# A nanobody against a Nitrospira winged helix-turn-helix protein

The surface this nanobody covers is a patch of helices, strands and connecting loops on a winged helix-turn-helix domain-containing protein from Nitrospira sp. It mixes aromatic and aliphatic side chains with polar and charged ones.

Target sequence: MLRTDALESAIRQELARVGTCTLEELNERVPYYSWNQVFSAVDRLSRAGTVTLQRPDSSDYILSLAPR

Starting nanobody: QVQLQESGGGLVAAGGSLRLSCAASGNSGEIANTGWYRQAPGKERELVASITSRGRTQYADSVKGRFTISRDNAKNTVYLAMASLKPEDTAVYYCAAYVLDPLPGGPNSARLSTYWGQGTQVTVSS

Folding the sequences together gives this model.
């Protein structure tokens, strides 16, 4: 529970800093967390409407903060 | 929607081996990551191993050198090969998939969703 809040905050801060990144790039920037922790946090943020995932073509998905 | 079916669990003597399978089916987006978790009675569910779509793997420290995760893309199946099993490995093992599901309103919009299997029991006798 508490670690989820810290990770979600770090994800929001990183996206605010860089604008967009892939899920793998995001995981490299939060190195104290496993891929599964990061993916679970992104799932929650996406369901809450806080982040957006886009796949411009058949390539990797791009993560960004949702517009307000 | 993705359905995950685990198989390969059972009763095995300490020092023995098992291979778990997680077969994915359904009409969905691409699986970004597949992981094996386990939960022993009275304990929290913990990550055992995971593999990304590009083949990078992670393992819990308690299973490194004994367990191997792998993927067969042709069969949409992820495997967990477990060797040198210990009584401490006794748990229900769950497969989880992190899937990038398309959203209504365009092919470029998606959501990361988590799907779980029903679990398969592994019991390691001393």
């Amino acid at each position: 529970m508490l670690r989820t809040d810290a990770l979600e905050s770090a994800i929001r801060q990183e996206l605010a800093r860089v604008g967009t990144c892939t899920l793998e790039e995001l995981n490299e920037r939060v190195p104290y967390y496993s891929w599964n922790q990061v993916f679970s946090a992104v799932d929650r943020l996406s369901r809450a409407g806080t982040v957006t995932l886009q796949r411009p073509d058949s390539s990797d998905y791009i993560l960004s903060l949702a517009p307000r | 929607q993705v359905q995950l079916q685990e198989s390969g669990g059972g009763l095995v003597a300490a020092g023995g081996s098992l291979r778990l399978s997680c077969a994915a089916s359904g009409n969905s987006g691409e699986i970004a990551n597949t992981g094996w978790y386990r939960q022993a009675p009275g304990k929290e569910r913990e990550l055992v191993a995971s593999i990304t779509s590009r083949g990078r793997t992670q393992y819990a420290d308690s299973v490194k050198g004994r367990f191997t995760i792998s993927r067969d893309n042709a069969k949409n199946t992820v495997y967990l090969a477990m060797a040198s099993l210990k009584p401490e490995d006794t748990a229900v093992y769950y497969c989880a998939a992190y899937v990038l599901d398309p959203l209504p309103g365009g092919p470029n919009s998606a959501r990361l969703s988590t799907y779980w299997g029903q679990g398969t029991q592994v019991t390691v006798s001393s």

Residues are numbered sequentially along each chain, not by an antibody scheme. All structures and binding effects here are computed, and however reasonable they look, none has been measured. Each trial mutates the best design so far, called the template, and is compared with it.

## Trial 1: R56Y/Y98L/N108V

The binder's Arg56 in CDR2 becomes tyrosine, while Tyr98 and Asn108 in CDR3 become leucine and valine. The starting design has no reliable placement on the target, so their contacts are unknown. The mutant is a poorer predicted binder. It cannot be placed either, which leaves no structural explanation.

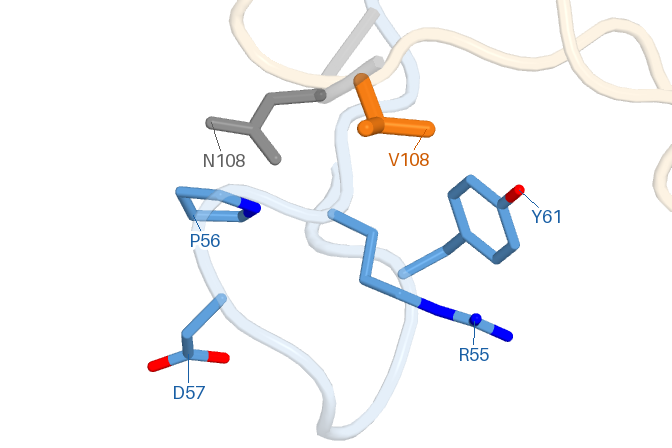
N108V near target Arg55, Pro56, Asp57 and Tyr61, with the old side chain gray, the new one orange and target residues blue. Only one of the repeated predictions is pictured each time, with dashes for its possible hydrogen bonds; the text counts only contacts that most of the models share.

## Trial 2: S50Q

Ser50 in CDR2, also without known contacts, becomes the longer glutamine. This gives a poorer predicted binder, still too uncertainly docked to show why.

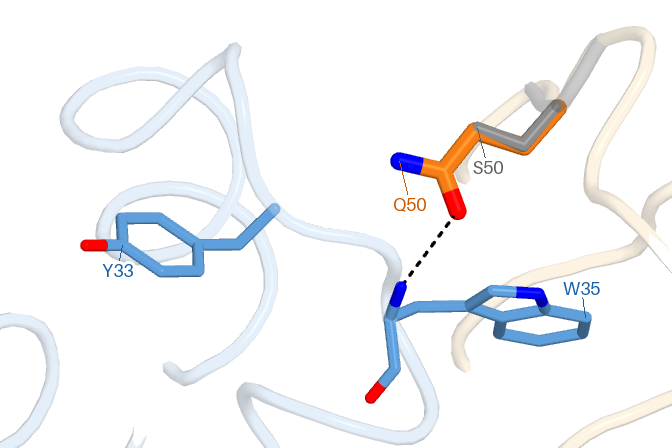
S50Q near target Tyr33 and Trp35, with the old binder superimposed on the new pose.

## Trial 3: S109T

Ser109 in CDR3, whose partners are likewise unknown, gains a methyl group. The result is a better predicted binder and becomes the template. A credible pose now appears, with Thr109 grazing target Leu53 and Tyr61. Such light contact explains little, though the branched side chain may steady the loop.

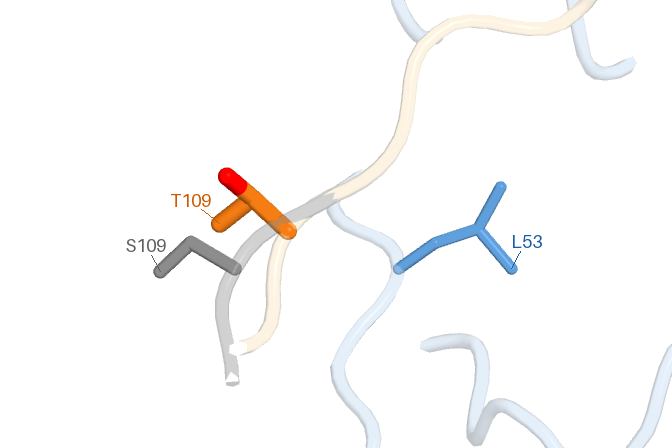
S109T beside target Leu53.

## Trial 4: N33F

Asn33 in CDR1, which rests against target Trp35, becomes phenylalanine. The mutant is a poorer predicted binder and loses its reliable pose. The ring may be hard to accommodate among this template's side chains, but no contacts are available to confirm that.

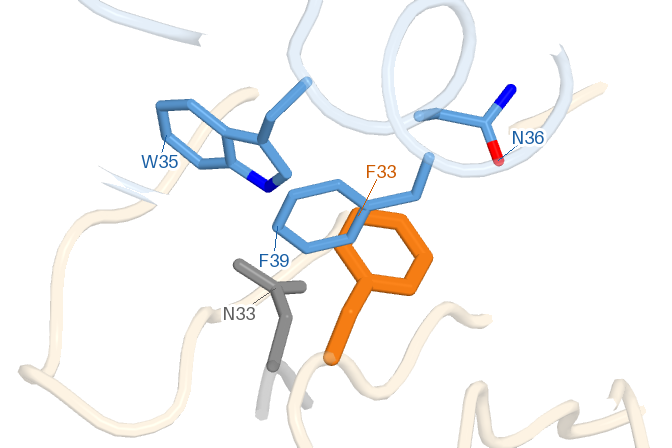
N33F with target Trp35, Asn36 and Phe39.

## Trial 5: T52N/Y98H/L100I

In CDR2, Thr52 hydrogen-bonds to target Glu24 and touches Trp35. In CDR3, Tyr98 lies against target Trp35, Asn36 and Phe39, hydrogen-bonding to Asn36, while Leu100 meets target Leu23 and Tyr61. Changing them to asparagine, histidine and isoleucine yields a better predicted binder, and all three are carried forward.

Asn52 keeps only target Trp35, His98 keeps Asn36 and Phe39, and Ile100 sits against Leu53 and Tyr61. The binder's framework Tyr37 now reaches target Asn36, and its Arg56 reaches Trp35. Improved fit may outweigh the lost hydrogen bonds, though no single mutation can be credited.

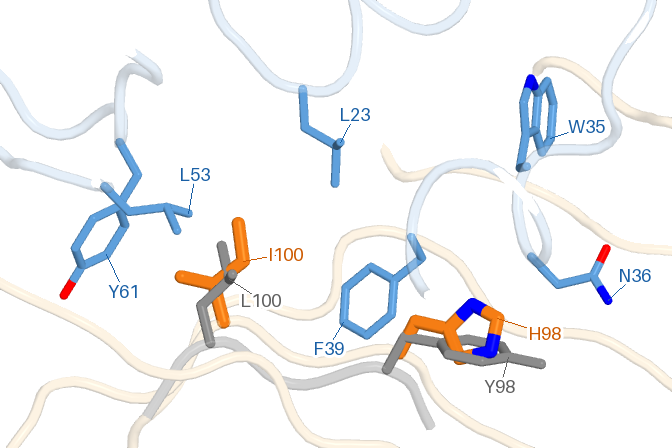
L100I and Y98H among target Leu23, Trp35, Asn36, Phe39, Leu53 and Tyr61.

## Trial 6: S53T

Ser53 in CDR2 has no persistent contact with the target. With threonine there, the design is a poorer predicted binder. Thr53 also stays clear, and the binder's Asn52 gains a hydrogen bond to target Glu24, so the contacts do not account for the decline.

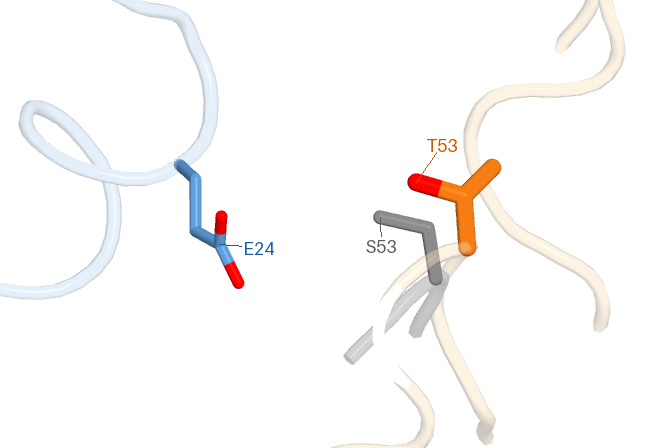
S53T near target Glu24.

## Trial 7: G106L

Gly106 in CDR3, which makes no lasting target contact, becomes leucine. This mutant is a better predicted binder and takes over as the template.

Leu106 makes no lasting contact either, but its neighbors do. The backbone of binder Pro107 hydrogen-bonds to target Tyr61, and binder Asn108 and Ala110 pair backbone to backbone with target Arg55 and Leu53. Replacing flexible glycine probably favors a loop shape that can lie along the target's strand. An unfavorable approach of binder Glu30 to target Asp60 also disappears.

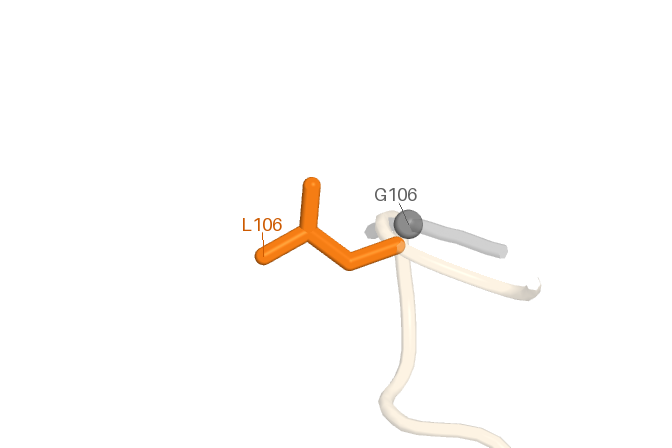
G106L, with no target residue near enough to draw.

## Trial 8: N33R

The binder's Asn33, now only brushing target Trp35, becomes arginine. The outcome is a much poorer predicted binder. Arg33 lies against Trp35 and forms a salt bridge with target Glu24, but the pose shifts. Binder Arg54 loses its own bridge to Glu24, and binder Asn52 leaves Trp35. The new charge seems to displace an existing pairing instead of adding to it.

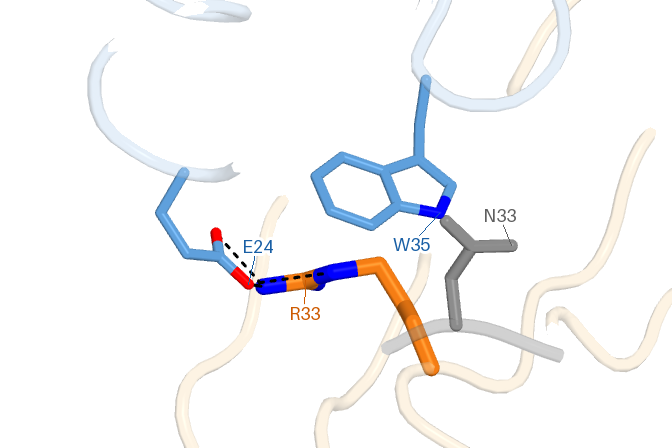
N33R with target Glu24 and Trp35.

## Trial 9: S50R

Ser50 in CDR2, which sits against target Trp35, becomes arginine. A poorer predicted binder results. Arg50 keeps Trp35 and pairs with target Glu24, while the pose shifts and binder Arg54 switches to target Asp60. Competition for Glu24 is again plausible, and since glutamine also fared badly here, length itself may be unwelcome.

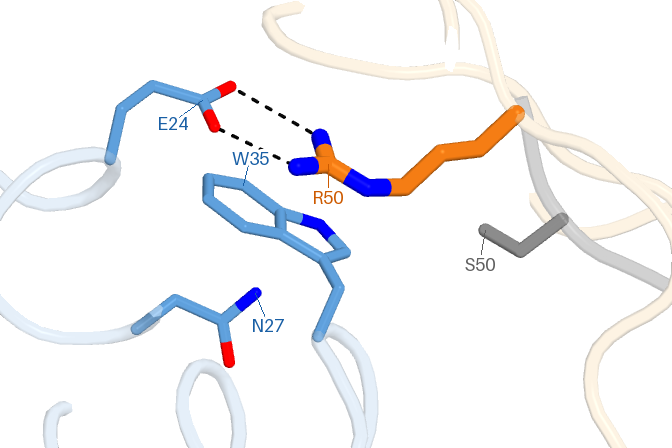
S50R with target Glu24, Asn27 and Trp35.

## Trial 10: R54F

Arg54 in CDR2 lies against target Glu24 and forms a salt bridge with it. Substituting phenylalanine makes the design a much poorer predicted binder. The ring still touches Glu24 but cannot balance its charge. Farther off, binder Pro107 loses its hydrogen bond to target Tyr61, and binder Leu112 leaves target Asp43 and Leu53. The salt bridge may help position the whole nanobody.

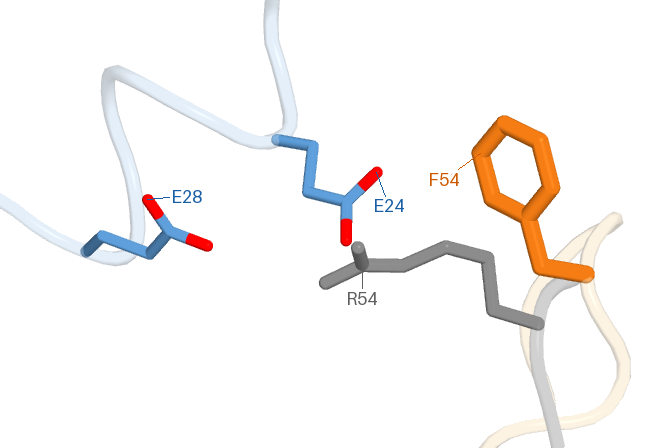
R54F with target Glu24 and Glu28.

## Trial 11: N52I

Asn52 in CDR2, in contact with target Trp35, becomes isoleucine. This is a much poorer predicted binder, although Ile52 reaches both Trp35 and target Phe39. The same Pro107 and Leu112 contacts vanish from the binder's CDR3, suggesting that extra hydrophobic packing here comes at the expense of the overall fit.

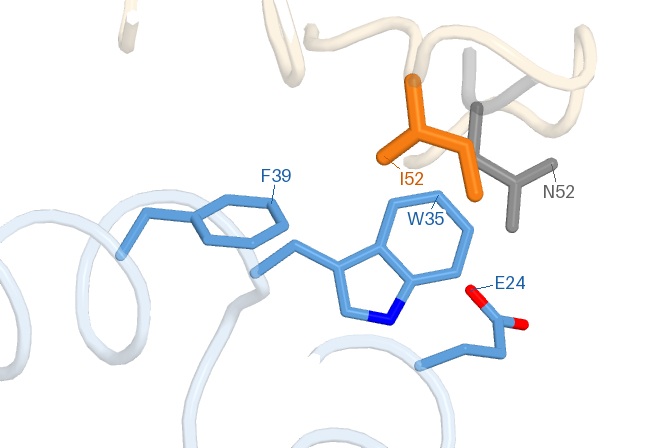
N52I with target Glu24, Trp35 and Phe39.

## Trial 12: H98Y

His98 in CDR3 touches target Asn36 and Phe39. Restoring the original tyrosine produces a much poorer predicted binder. Tyr98 keeps both partners and adds a hydrogen bond to target Ser40, yet binder Pro107 and Leu112 suffer the same losses. This isolates a preference for histidine over tyrosine in this template, perhaps because the smaller ring lets CDR3 settle.

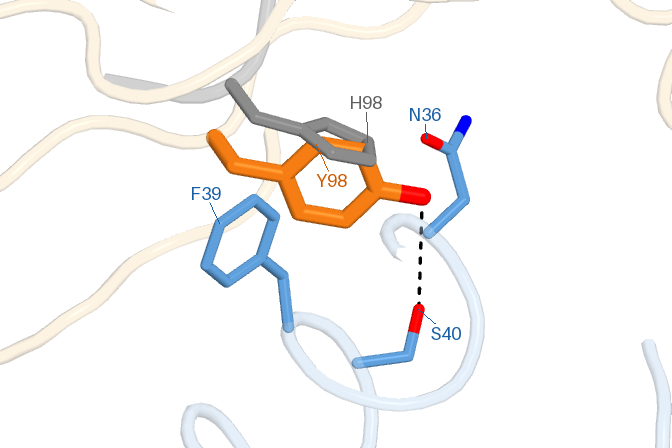
H98Y with target Asn36, Phe39 and Ser40.

## Trial 13: I51N

Ile51 in CDR2, in only glancing contact with target Trp35, becomes asparagine. The design is a much poorer predicted binder. Asn51 has no stable target partner, and those CDR3 contacts are lost again. This position usually faces the nanobody core, so a polar group may unsettle the support beneath CDR2.

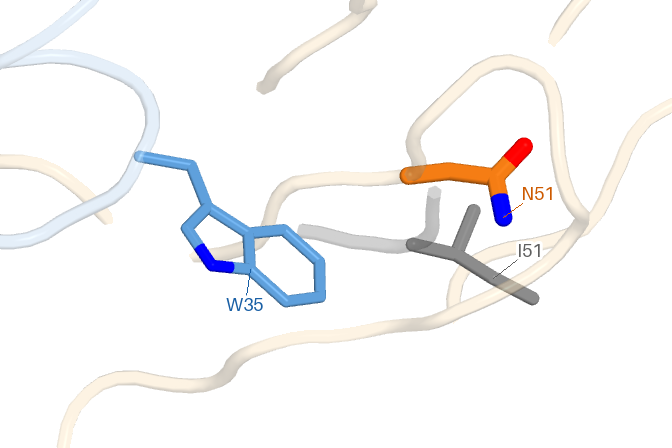
I51N near target Trp35.

## Trial 14: E30I/N33F/Q58E

In CDR1, Glu30 forms a salt bridge with target Arg55 and touches Tyr61, while Asn33 skims target Trp35. In CDR2, Gln58 rests on Trp35 and hydrogen-bonds to its backbone. With isoleucine, phenylalanine and glutamate in their places, the design is a better predicted binder and becomes the template.

Ile30 gives up the salt bridge but keeps Tyr61. Phe33 spreads across target Trp35, Asn36 and Phe39, while binder His98 leaves Asn36. Glu58 retains the old contacts and adds packing against target Ser34 and a further hydrogen bond to Trp35. Closer enclosure of that tryptophan plausibly helps, but the contributions cannot be separated. N33F alone set back an earlier template, so its value may depend on its surroundings.

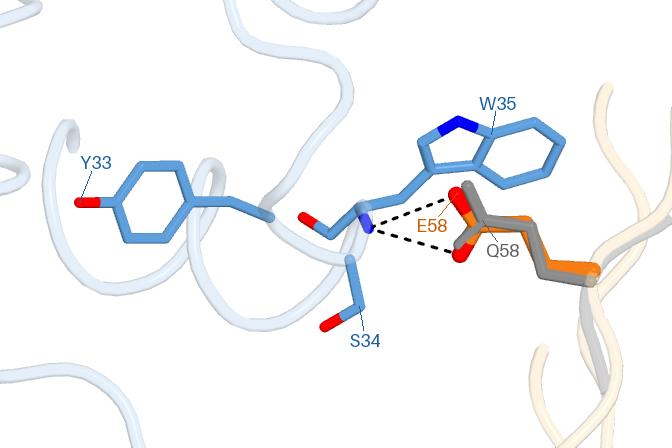
Q58E with target Tyr33, Ser34 and Trp35.

## Trial 15: F33I/S50T/T109R

The binder's Phe33 covers target Trp35, Asn36 and Phe39, its Ser50 touches Trp35, and its Thr109 grazes target Leu53, Gln54 and Tyr61. They become isoleucine, threonine and arginine, giving a much poorer predicted binder.

Ile33 misses Asn36, Thr50 only brushes Trp35 and Asn36, and Arg109 lies against Gln54 alone. Binder Tyr37 also loses Asn36. Looser packing around the target's aromatic residues is a possible cause, though any of the mutations could be responsible.

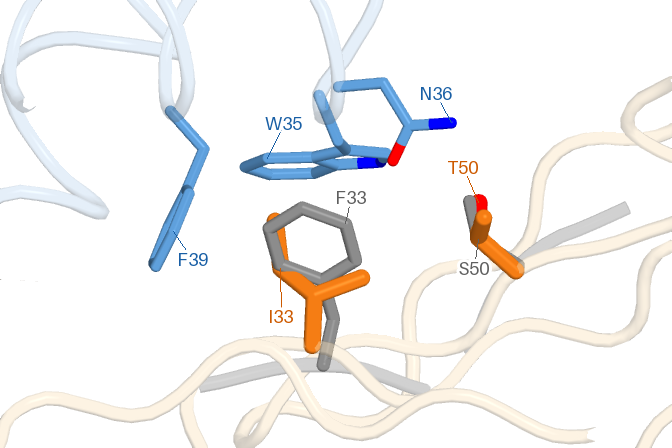
F33I and S50T with target Trp35, Asn36 and Phe39.

## Trial 16: F33W/V99E/L112F

Phe33, on the same target patch, becomes tryptophan. In CDR3, Val99, just touching target Phe39, becomes glutamate, and Leu112, nestled against target Phe39, Val42, Asp43 and Leu53, becomes phenylalanine. The combination is a much poorer predicted binder with no trustworthy pose. Larger rings could crowd the interface, or the new charge could be poorly tolerated beside Phe39.

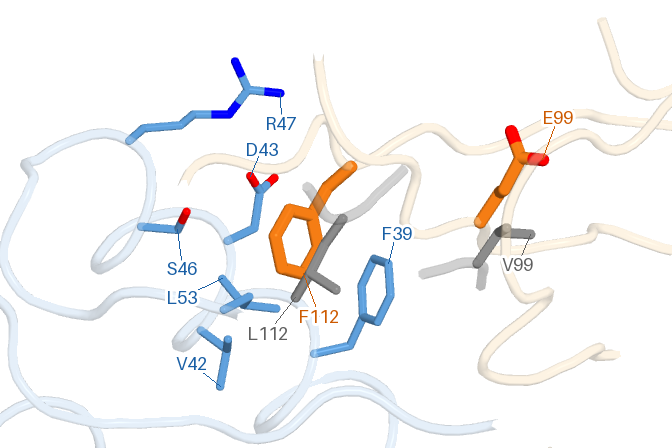
L112F and V99E with target Phe39, Val42, Asp43, Ser46, Arg47 and Leu53.

## Trial 17: N52E

The binder's Asn52, still against target Trp35, becomes glutamate. The change makes for a poorer predicted binder. Glu52 keeps Trp35 but brings a negative charge close to target Glu24, and binder Ser50 and Arg56 lose the tryptophan. Repulsion is a likely contributor, and together with the isoleucine result this points to a compact, neutral polar side chain here.

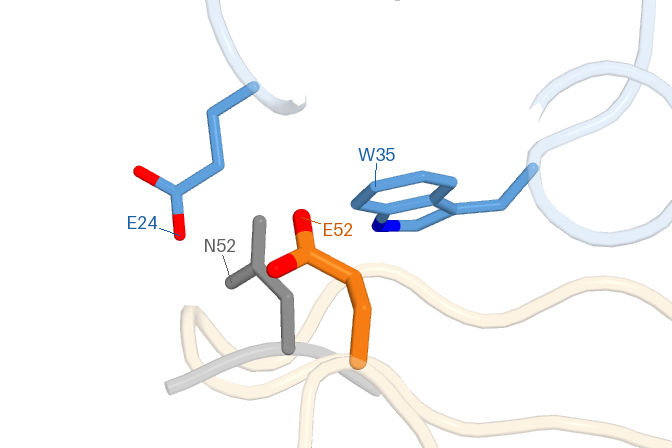
N52E with target Glu24 and Trp35.

## Trial 18: F33H/P102L/L112I

The binder's Phe33, on target Trp35, Asn36 and Phe39, becomes histidine. In CDR3, Pro102, lightly touching target Tyr61, becomes leucine, and Leu112, against target Phe39, Val42, Asp43 and Leu53, becomes isoleucine. Together they make a much poorer predicted binder.

His33 hydrogen-bonds to Trp35 but loses its other partners, Leu102 meets target Arg55, and Ile112 keeps leucine's contacts. Binder Ser50 and Arg56 leave Trp35. Reduced aromatic coverage or the loss of proline's rigidity could each be to blame.

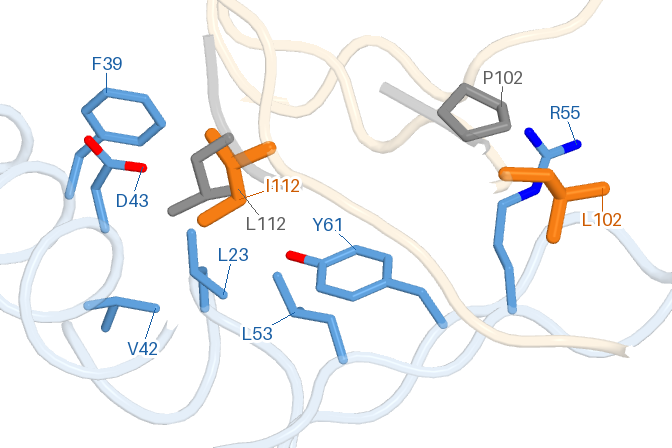
L112I and P102L with target Leu23, Phe39, Val42, Asp43, Leu53, Arg55 and Tyr61.

## The resulting design

The best design is the template from trial 14, carrying E30I/N33F/T52N/Q58E/Y98H/L100I/G106L/S109T. It is a far better predicted binder than the start, with a confidently modelled interface.

Final nanobody: QVQLQESGGGLVAAGGSLRLSCAASGNSGIIAFTGWYRQAPGKERELVASINSRGRTEYADSVKGRFTISRDNAKNTVYLAMASLKPEDTAVYYCAAHVIDPLPGLPNTARLSTYWGQGTQVTVSS

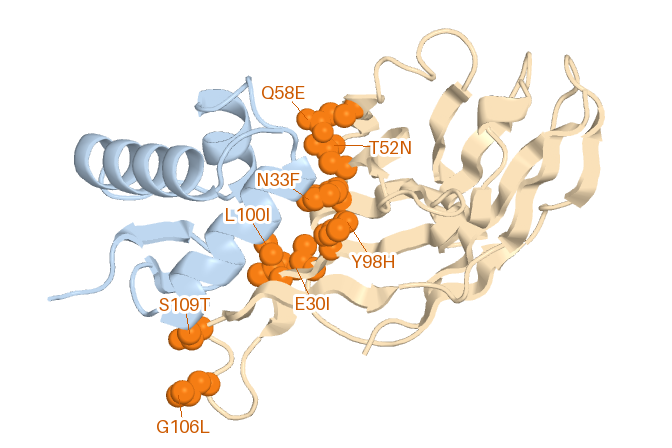
The whole final complex, with the target pale blue, the binder pale orange and side chains that differ from the start as orange spheres.

## What this target wants from a binder

The predictions favor close coverage of target Trp35 and Phe39. Around the tryptophan, the binder uses small Ser50, neutral Asn52, Arg56 and hydrogen-bonding Glu58. Its Phe33 spans both rings, and histidine is preferred to tyrosine at 98, against Phe39. Phe33 and Glu58 are supported only as part of a combination. Beside this patch, target Glu24 is best served by a positive partner at binder position 54.

Along the target's strand and adjoining loop, the predictions favor backbone hydrogen bonds from binder residues 107, 108 and 110, with leucine at 106 and threonine at 109 apparently shaping CDR3. Aliphatic side chains complete the interface: binder Ile30 and Ile100 against target Tyr61, and binder Leu112 against target Phe39, Val42, Asp43 and Leu53.

The predictions disfavor arginines at binder positions 33 or 50 that compete for Glu24, long side chains at 50, isoleucine or a negative charge at 52, and a polar replacement for Ile51. A new local contact rarely appears worthwhile if it costs the Arg54 salt bridge or the seating of CDR3.